# Interface substitutions in a minibinder against the acetolactate synthase small subunit

The target was the acetolactate synthase small subunit from Anaeromyxobacter.

Target sequence: MVEKIEQLPSGNIHTLSLLVENKPAVLQRIAGLFARRGYNIESLAVGPTERPEYSRMTVVVRLTQRPVEQAIRQLQKLIPVIEVKELSPNDKIERELVLIKIKTPEKNHAELRAIADTYEAQIVDVSPDALMIEATGTAAKLDALEERLAVFGITELCRSGAIALERGFKTLAPPHLKEG

Starting binder sequence: RRSRRRRALVFRLIALAARLAYRPGFSAFYRAKNGSFMLSYGNRQLTFSGDDLDDDAYDKAERFVEAVLR

Predicted structure:
């Protein structure tokens, strides 16, 4: 019985980077498309870019029956969407952020500081009975940190969706701006 | 179970957050694996995780958005 071989029927996790106009309802239209088409969103992050007119969305989706190219074409038809690109696993830098609150007596603080140092994490708040730890990194790094800290009593945890950029010199350039 | 209801809630929260998406300094994220949802604008932040992502979360998020838009 080879149960471990059947891990994921889809197996297809895709990271999409979208450059969108900062206009009312743009995010709602994108979310509506995903909902109507039944796309499974594993994570989503949206925020500002180097240009105030645009926002970047990083969407990690799982697709089982449809090629990712179909999702890209559908997103490209939305007028506020300037550009959509799938970032391949070997051509991207992808990072997450986590904040972890631990309720623990002060005697444990030295050990927690040592763990934070090992993972290049930061202690960002200290109180008599609690610490808050901030970390960034790959999903694997943050998963390991969370496991290491679990024995101390994690009381709150918030972890972002992934953000990602393509490696190298290429950018998601707005279509109208190359030349003034 | 709650997976379908949670997905519908997440899309409603995303739609609510979209009212802020045209403003500088806005960001948001969602992570399905641990149910994390966050809205940030300026130095204000609202965060939910795990089982905190429930029907009451929408009301809190709506008040956050209204306060920012005021």
């Amino acid at each position: 019985m080879v149960e471990k071989i059947e891990q994921l029927p889809s197996g297809n996790i895709h990271t999409l980077s979208l450059l969108v106009e900062n206009k009312p309802a743009v995010l709602q239209r994108i979310a509506g498309l995903f909902a109507r088409r039944g796309y499974n969103i594993e994570s989503l992050a949206v925020g500002p870019t180097e240009r105030p007119e645009y926002s970047r969305m990083t969407v990690v989706v799982r697709l089982t029956q449809r090629p990712v190219e179909q999702a890209i074409r559908q997103l490209q038809k939305l007028i506020p969407v300037i550009e959509v690109k799938e970032l391949s696993p070997n051509d991207k830098i992808e990072r997450e952020l986590v904040l972890i609150k631990i309720k623990t007596p002060e005697k444990n603080h030295a050990e927690l500081r040592a763990i934070a140092d090992t993972y290049e994490a930061q202690i960002v708040d200290v109180s008599p009975d609690a610490l808050m730890i901030e970390a960034t990194g790959t999903a694997a790094k943050l998963d390991a940190l969370e496991e290491r800290l679990a024995v101390f009593g994690i009381t709150e945890l918030c972890r972002s969706g992934a953000i990602a950029l393509e490696r190298g010199f290429k950018t998601l350039a707005p279509p109208h701006l190359k030349e003034g | 179970r709650r997976s379908r209801r949670r997905r519908a809630l997440v899309f409603r929260l995303i739609a609510l957050a979209a009212r802020l998406a045209y403003r500088p300094g806005f960001s948001a994220f969602y992570r399905a694996k641990n149910g994390s949802f966050m809205l940030s604008y300026g130095n204000r932040q609202l965060t939910f995780s795990g089982d905190d992502l429930d029907d009451d979360a929408y009301d809190k998020a709506e008040r956050f958005v209204e306060a920012v838009l005021r």

All structures and binding outcomes described here were computed predictions, not measurements.

## The binder's first strand and its surroundings

The first variant was A28L/S36T. In the starting binder, A28 on the first strand made a backbone hydrogen bond with target V46, and S36 on the second strand bonded to the backbone of target R159. The variant was predicted to engage the target more strongly than the start and became the current lead. Both bonds persisted, while L28 now rested against V46 and T36 against R159. Added packing probably helped, although neither substitution was tested alone.

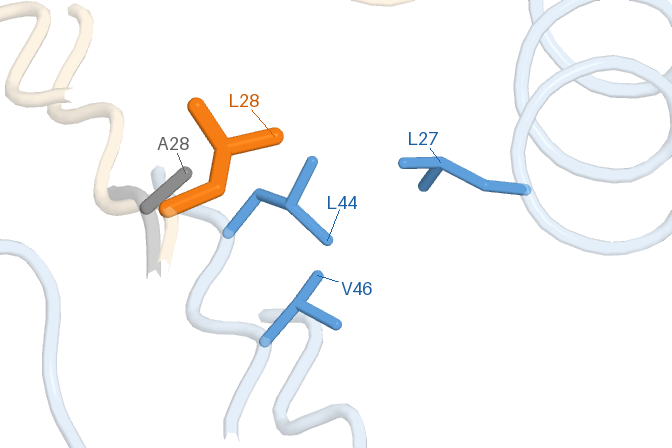
A28L beside target L27, L44 and V46, with the old side chain in gray, the new one in orange and target residues in blue. Dashes in these pictures mark polar contacts in a single prediction; the discussion ignores those that don't recur across predictions.

L28F replaced the leucine lying against target V46. Checked in silico, it looked like a downgrade and was dropped. F28 kept the backbone bond and reached target L27 and L44 as well, but binder Y22 lost its hydrogen bond to the backbone of target K23. The ring may have been too bulky to fit without shifting its neighbors.

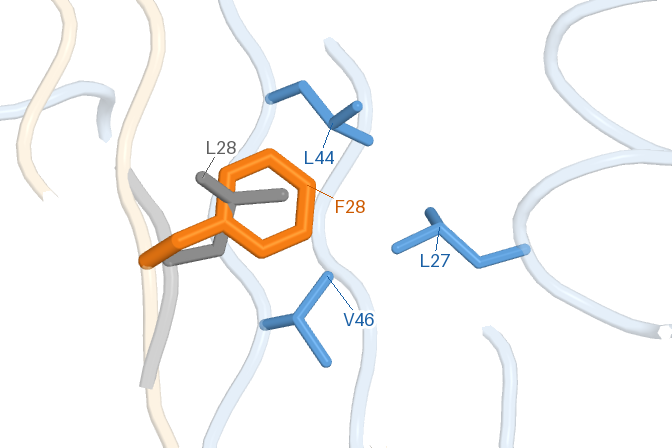
L28F beside target L27, L44 and V46.

R7N/F29H changed a helix residue hydrogen-bonded to target N40 and a strand residue touching target A45, S160 and I163. Once the pair was introduced, the design became a tighter binder in the model and took over as the current lead. N7 retained the N40 bond. H29 gave up I163 but bonded to the backbone of target G161, suggesting that a polar ring suited this site, though N7 may also have contributed.

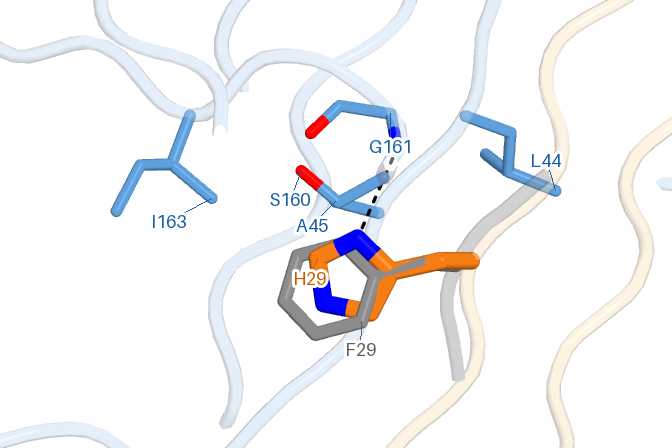
F29H beside target L44, A45, S160, G161 and I163.

I14Y/H29T replaced that histidine together with helix residue I14, which contacted target L27, A31 and L44. The pair was evaluated for its effect on binding, and the computed call was unfavorable. Y14 lost L27, whereas T29 kept the G161 bond and added another to the backbone of L44. Tyrosine may have fitted the nonpolar patch poorly, or threonine may have covered less surface than histidine.

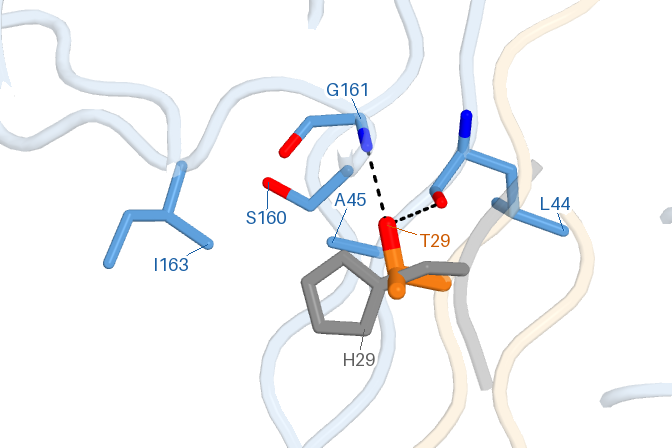
H29T beside target L44, A45, S160, G161 and I163.

L28F/Y30R altered two residues paired with the target's backbone: L28 at target V46, and Y30 at target L44, its ring against target I41. Here the substitutions sharply lowered predicted binding, and the binder could not be placed reliably. Because L28F alone had cost less, putting a charge beside nonpolar I41 probably added to the damage.

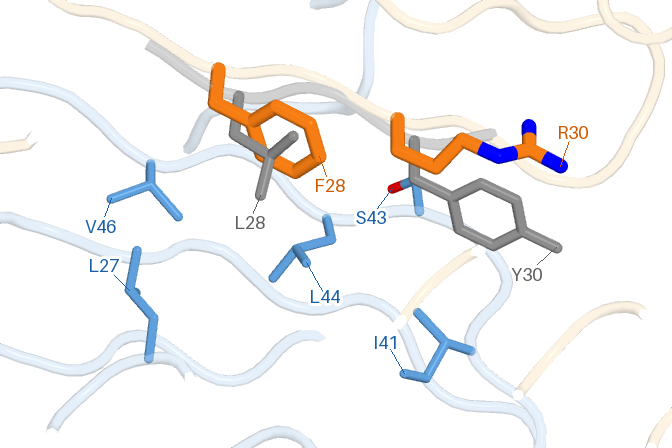
L28F/Y30R with target L27, I41, S43, L44 and V46.

In F26Y/A32R, the original phenylalanine touched target V46, and the loop alanine lay against target E42 and shared a backbone bond with it. The variant's modelled grip loosened, leaving the current lead unchanged. Those contacts survived, while Y26 gained a hydrogen bond to target S55 and R32 one to the backbone of target I41. The contacts did not explain the loss.

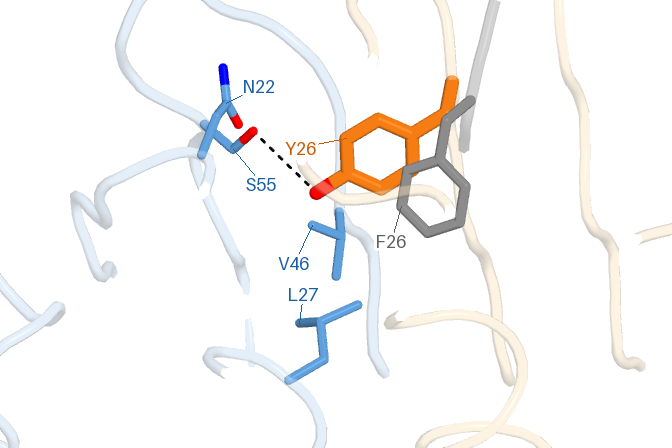
F26Y beside target N22, L27, V46 and S55.

## The sheet facing target C158 and R159

M38D replaced a second-strand methionine that leaned on target C158. This variant was predicted to engage the target far less strongly than the current lead. D38 made no lasting contact, probably because a short, charged side chain could not supply methionine's reach and nonpolar surface.

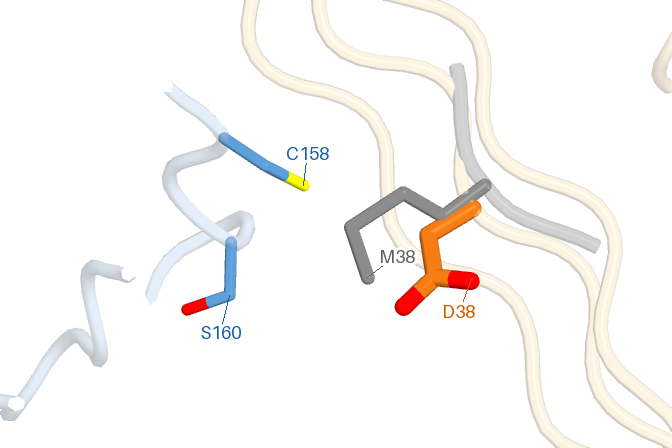
M38D with target C158 and S160.

F11K/R31I changed both helix and sheet. Binder F11 sat against target F34, A35 and I41, while binder R31 formed a salt bridge with target E96 and touched target S43, S160 and the like-charged R159. In silico, the pair looked like a severe downgrade, with no dependable bound arrangement. A charge in the hydrophobic patch, removal of the salt bridge, or both could have been responsible.

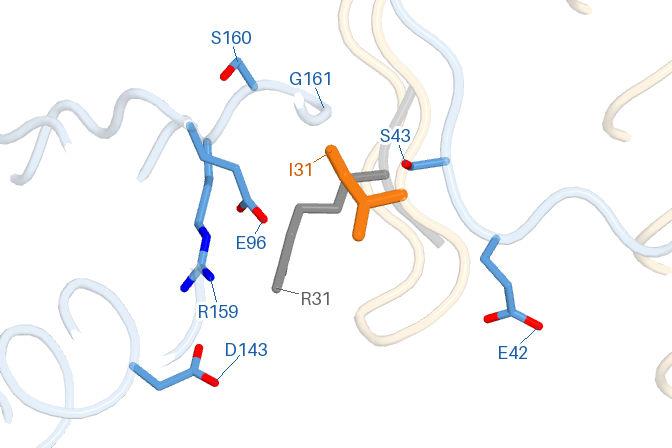
R31I with target E42, S43, E96, D143, R159, S160 and G161.

R31T/T47D replaced the same arginine along with T47, a third-strand residue that grazed target C158. With these substitutions, the design became a weaker predicted binder and was set aside. T31 touched target R159 and bonded to its backbone but could not form the E96 salt bridge, and D47 found no stable partner. Loss of the bridge was a plausible cause, though not an isolated one.

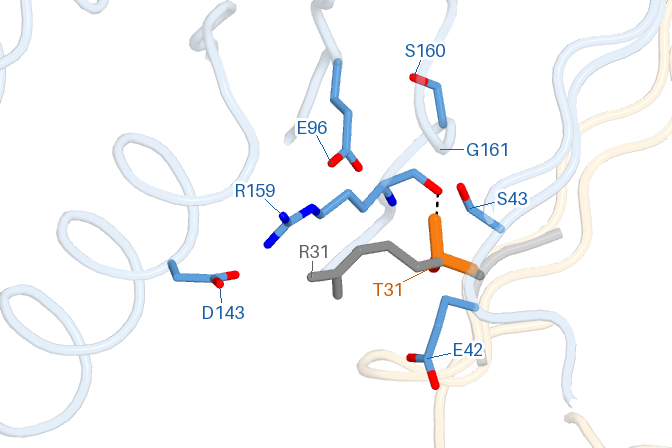
R31T with target E42, S43, E96, D143, R159, S160 and G161.

## The helix and the neighboring strands and loop

A21M/S49V changed two marginal contacts, those of helix residue A21 with target L27 and third-strand S49 with target L157. The computed call on binding was favorable, and this variant became the current lead. M21 settled against target V26 and L27, while V49 only skimmed target L157 and C158. The longer methionine offered the clearer explanation, but valine's preference for strands could also have helped.

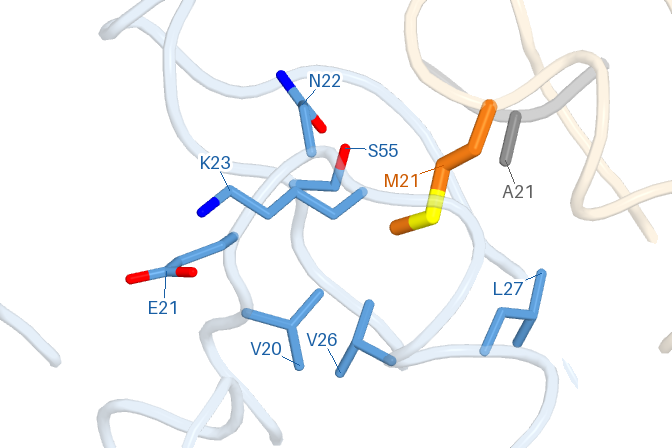
A21M with target V20, E21, N22, K23, V26, L27 and S55.

L28K/R31N replaced the leucine, now against target L44 and V46, and the arginine bridging to target E96. Here predicted binding fell steeply, and no trustworthy complex emerged. Lysine probably suited the nonpolar site poorly, and asparagine lacked the charge for a salt bridge; their effects could not be separated.

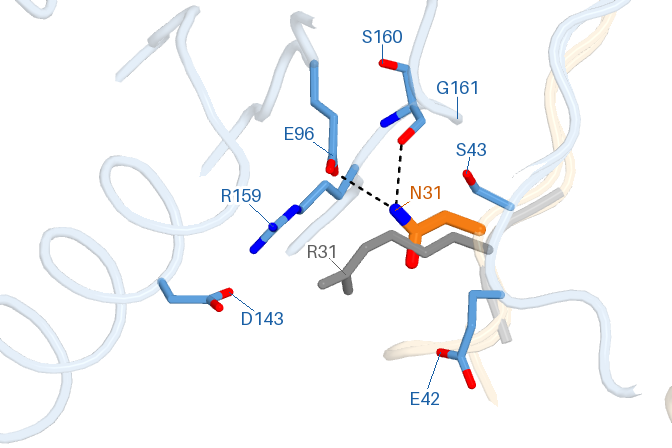
R31N with target E42, S43, E96, D143, R159, S160 and G161.

F11Y added a hydroxyl to the ring contacting target F34, A35 and I41. The modelled grip neither tightened nor loosened, so F11 was kept. Y11 preserved those contacts and bonded to the backbone of target Y39. That bond may only have repaid the cost of taking the hydroxyl out of water.

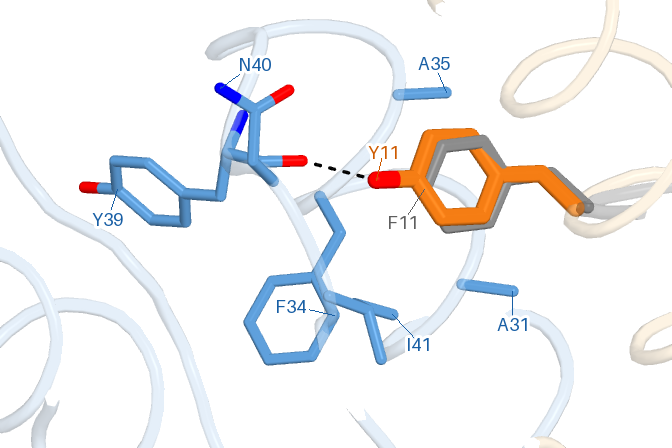
F11Y beside target A31, F34, A35, Y39, N40 and I41.

K33R/N34L altered the loop, where K33 brushed target E42 and D143 and N34 brushed target L157 and R159. The variant was predicted to engage the target much less strongly than the current lead. Yet R33 formed a salt bridge with D143 and L34 lay against L157, so the contacts did not account for the result. The loop may have needed a backbone conformation that asparagine adopts more readily than leucine.

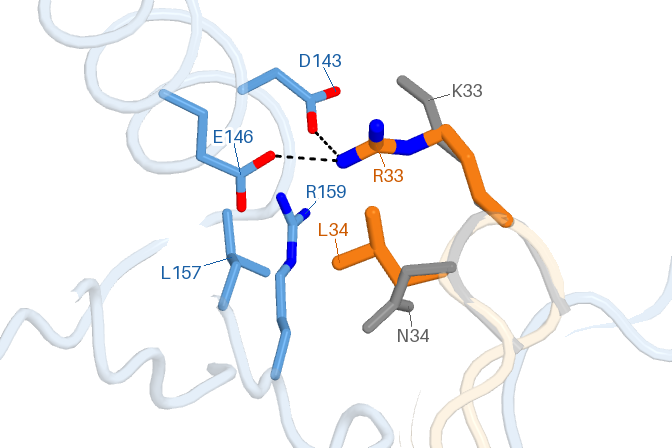
K33R/N34L beside target D143, E146, L157 and R159.

A18G removed a methyl group on the helix that touched target P24, L27 and Q28. Checked in silico, it looked like an upgrade and became the current lead. G18 made only glancing contact with target K23, P24 and L27, which left the gain unexplained. Removing the methyl may have eased crowding against the target.

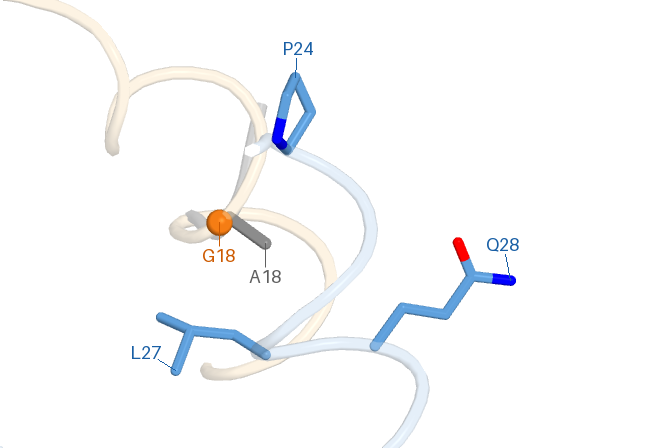
A18G beside target P24, L27 and Q28.

S3R changed a serine near the start of the helix that had no persistent target contact. Here predicted binding held steady, and S3 was retained. R3 likewise found no partner, presumably because it lay outside the interface.

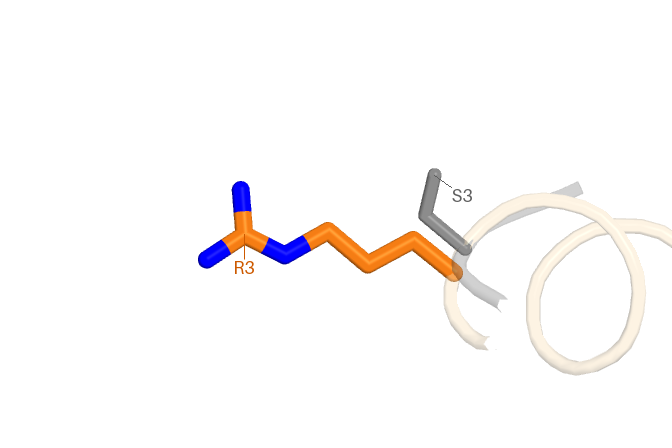
S3R, with no target residue close enough to be drawn.

## The whole interface

The best design carried R7N/A18G/A21M/A28L/F29H/S36T/S49V. It was predicted to bind far better than the start, with a confidently modelled interface.

Final binder sequence: RRSRRRNALVFRLIALAGRLMYRPGFSLHYRAKNGTFMLSYGNRQLTFVGDDLDDDAYDKAERFVEAVLR

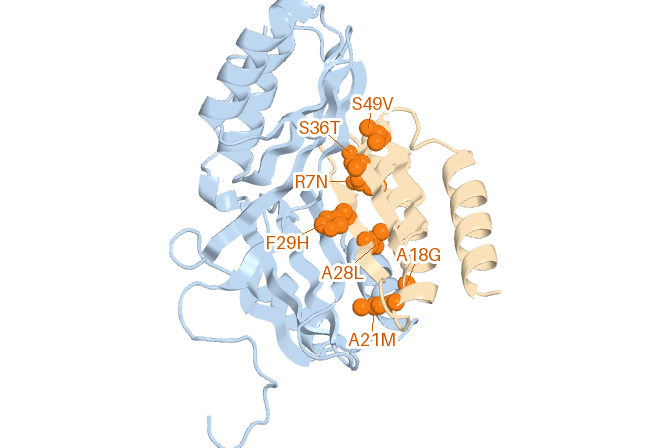
The final complex, with the target in pale blue, the binder in pale orange and side chains that differ from the start as orange spheres.

The predictions favored a binder whose backbone at positions 28, 30 and 32 paired with target V46, L44 and E42. Along that stretch they favored leucine at 28, tyrosine at 30 against target I41, and arginine at 31 bridging to target E96 and D143, with histidine at 29 bonding to target G161. Most of these preferences were inferred from paired substitutions. On the helix, they favored phenylalanine or tyrosine at 11 against target F34, A35 and I41, nonpolar side chains at 14 and 21 against target L27, and glycine at 18. Methionine at 38 covered target C158.

The predictions disfavored phenylalanine at 28, aspartate at 38 and the K33R/N34L loop, as well as every variant that placed a charge at 11, 28, 30 or 32 or removed R31. Extra hydrogen bonds or salt bridges were not enough on their own to ensure stronger predicted binding.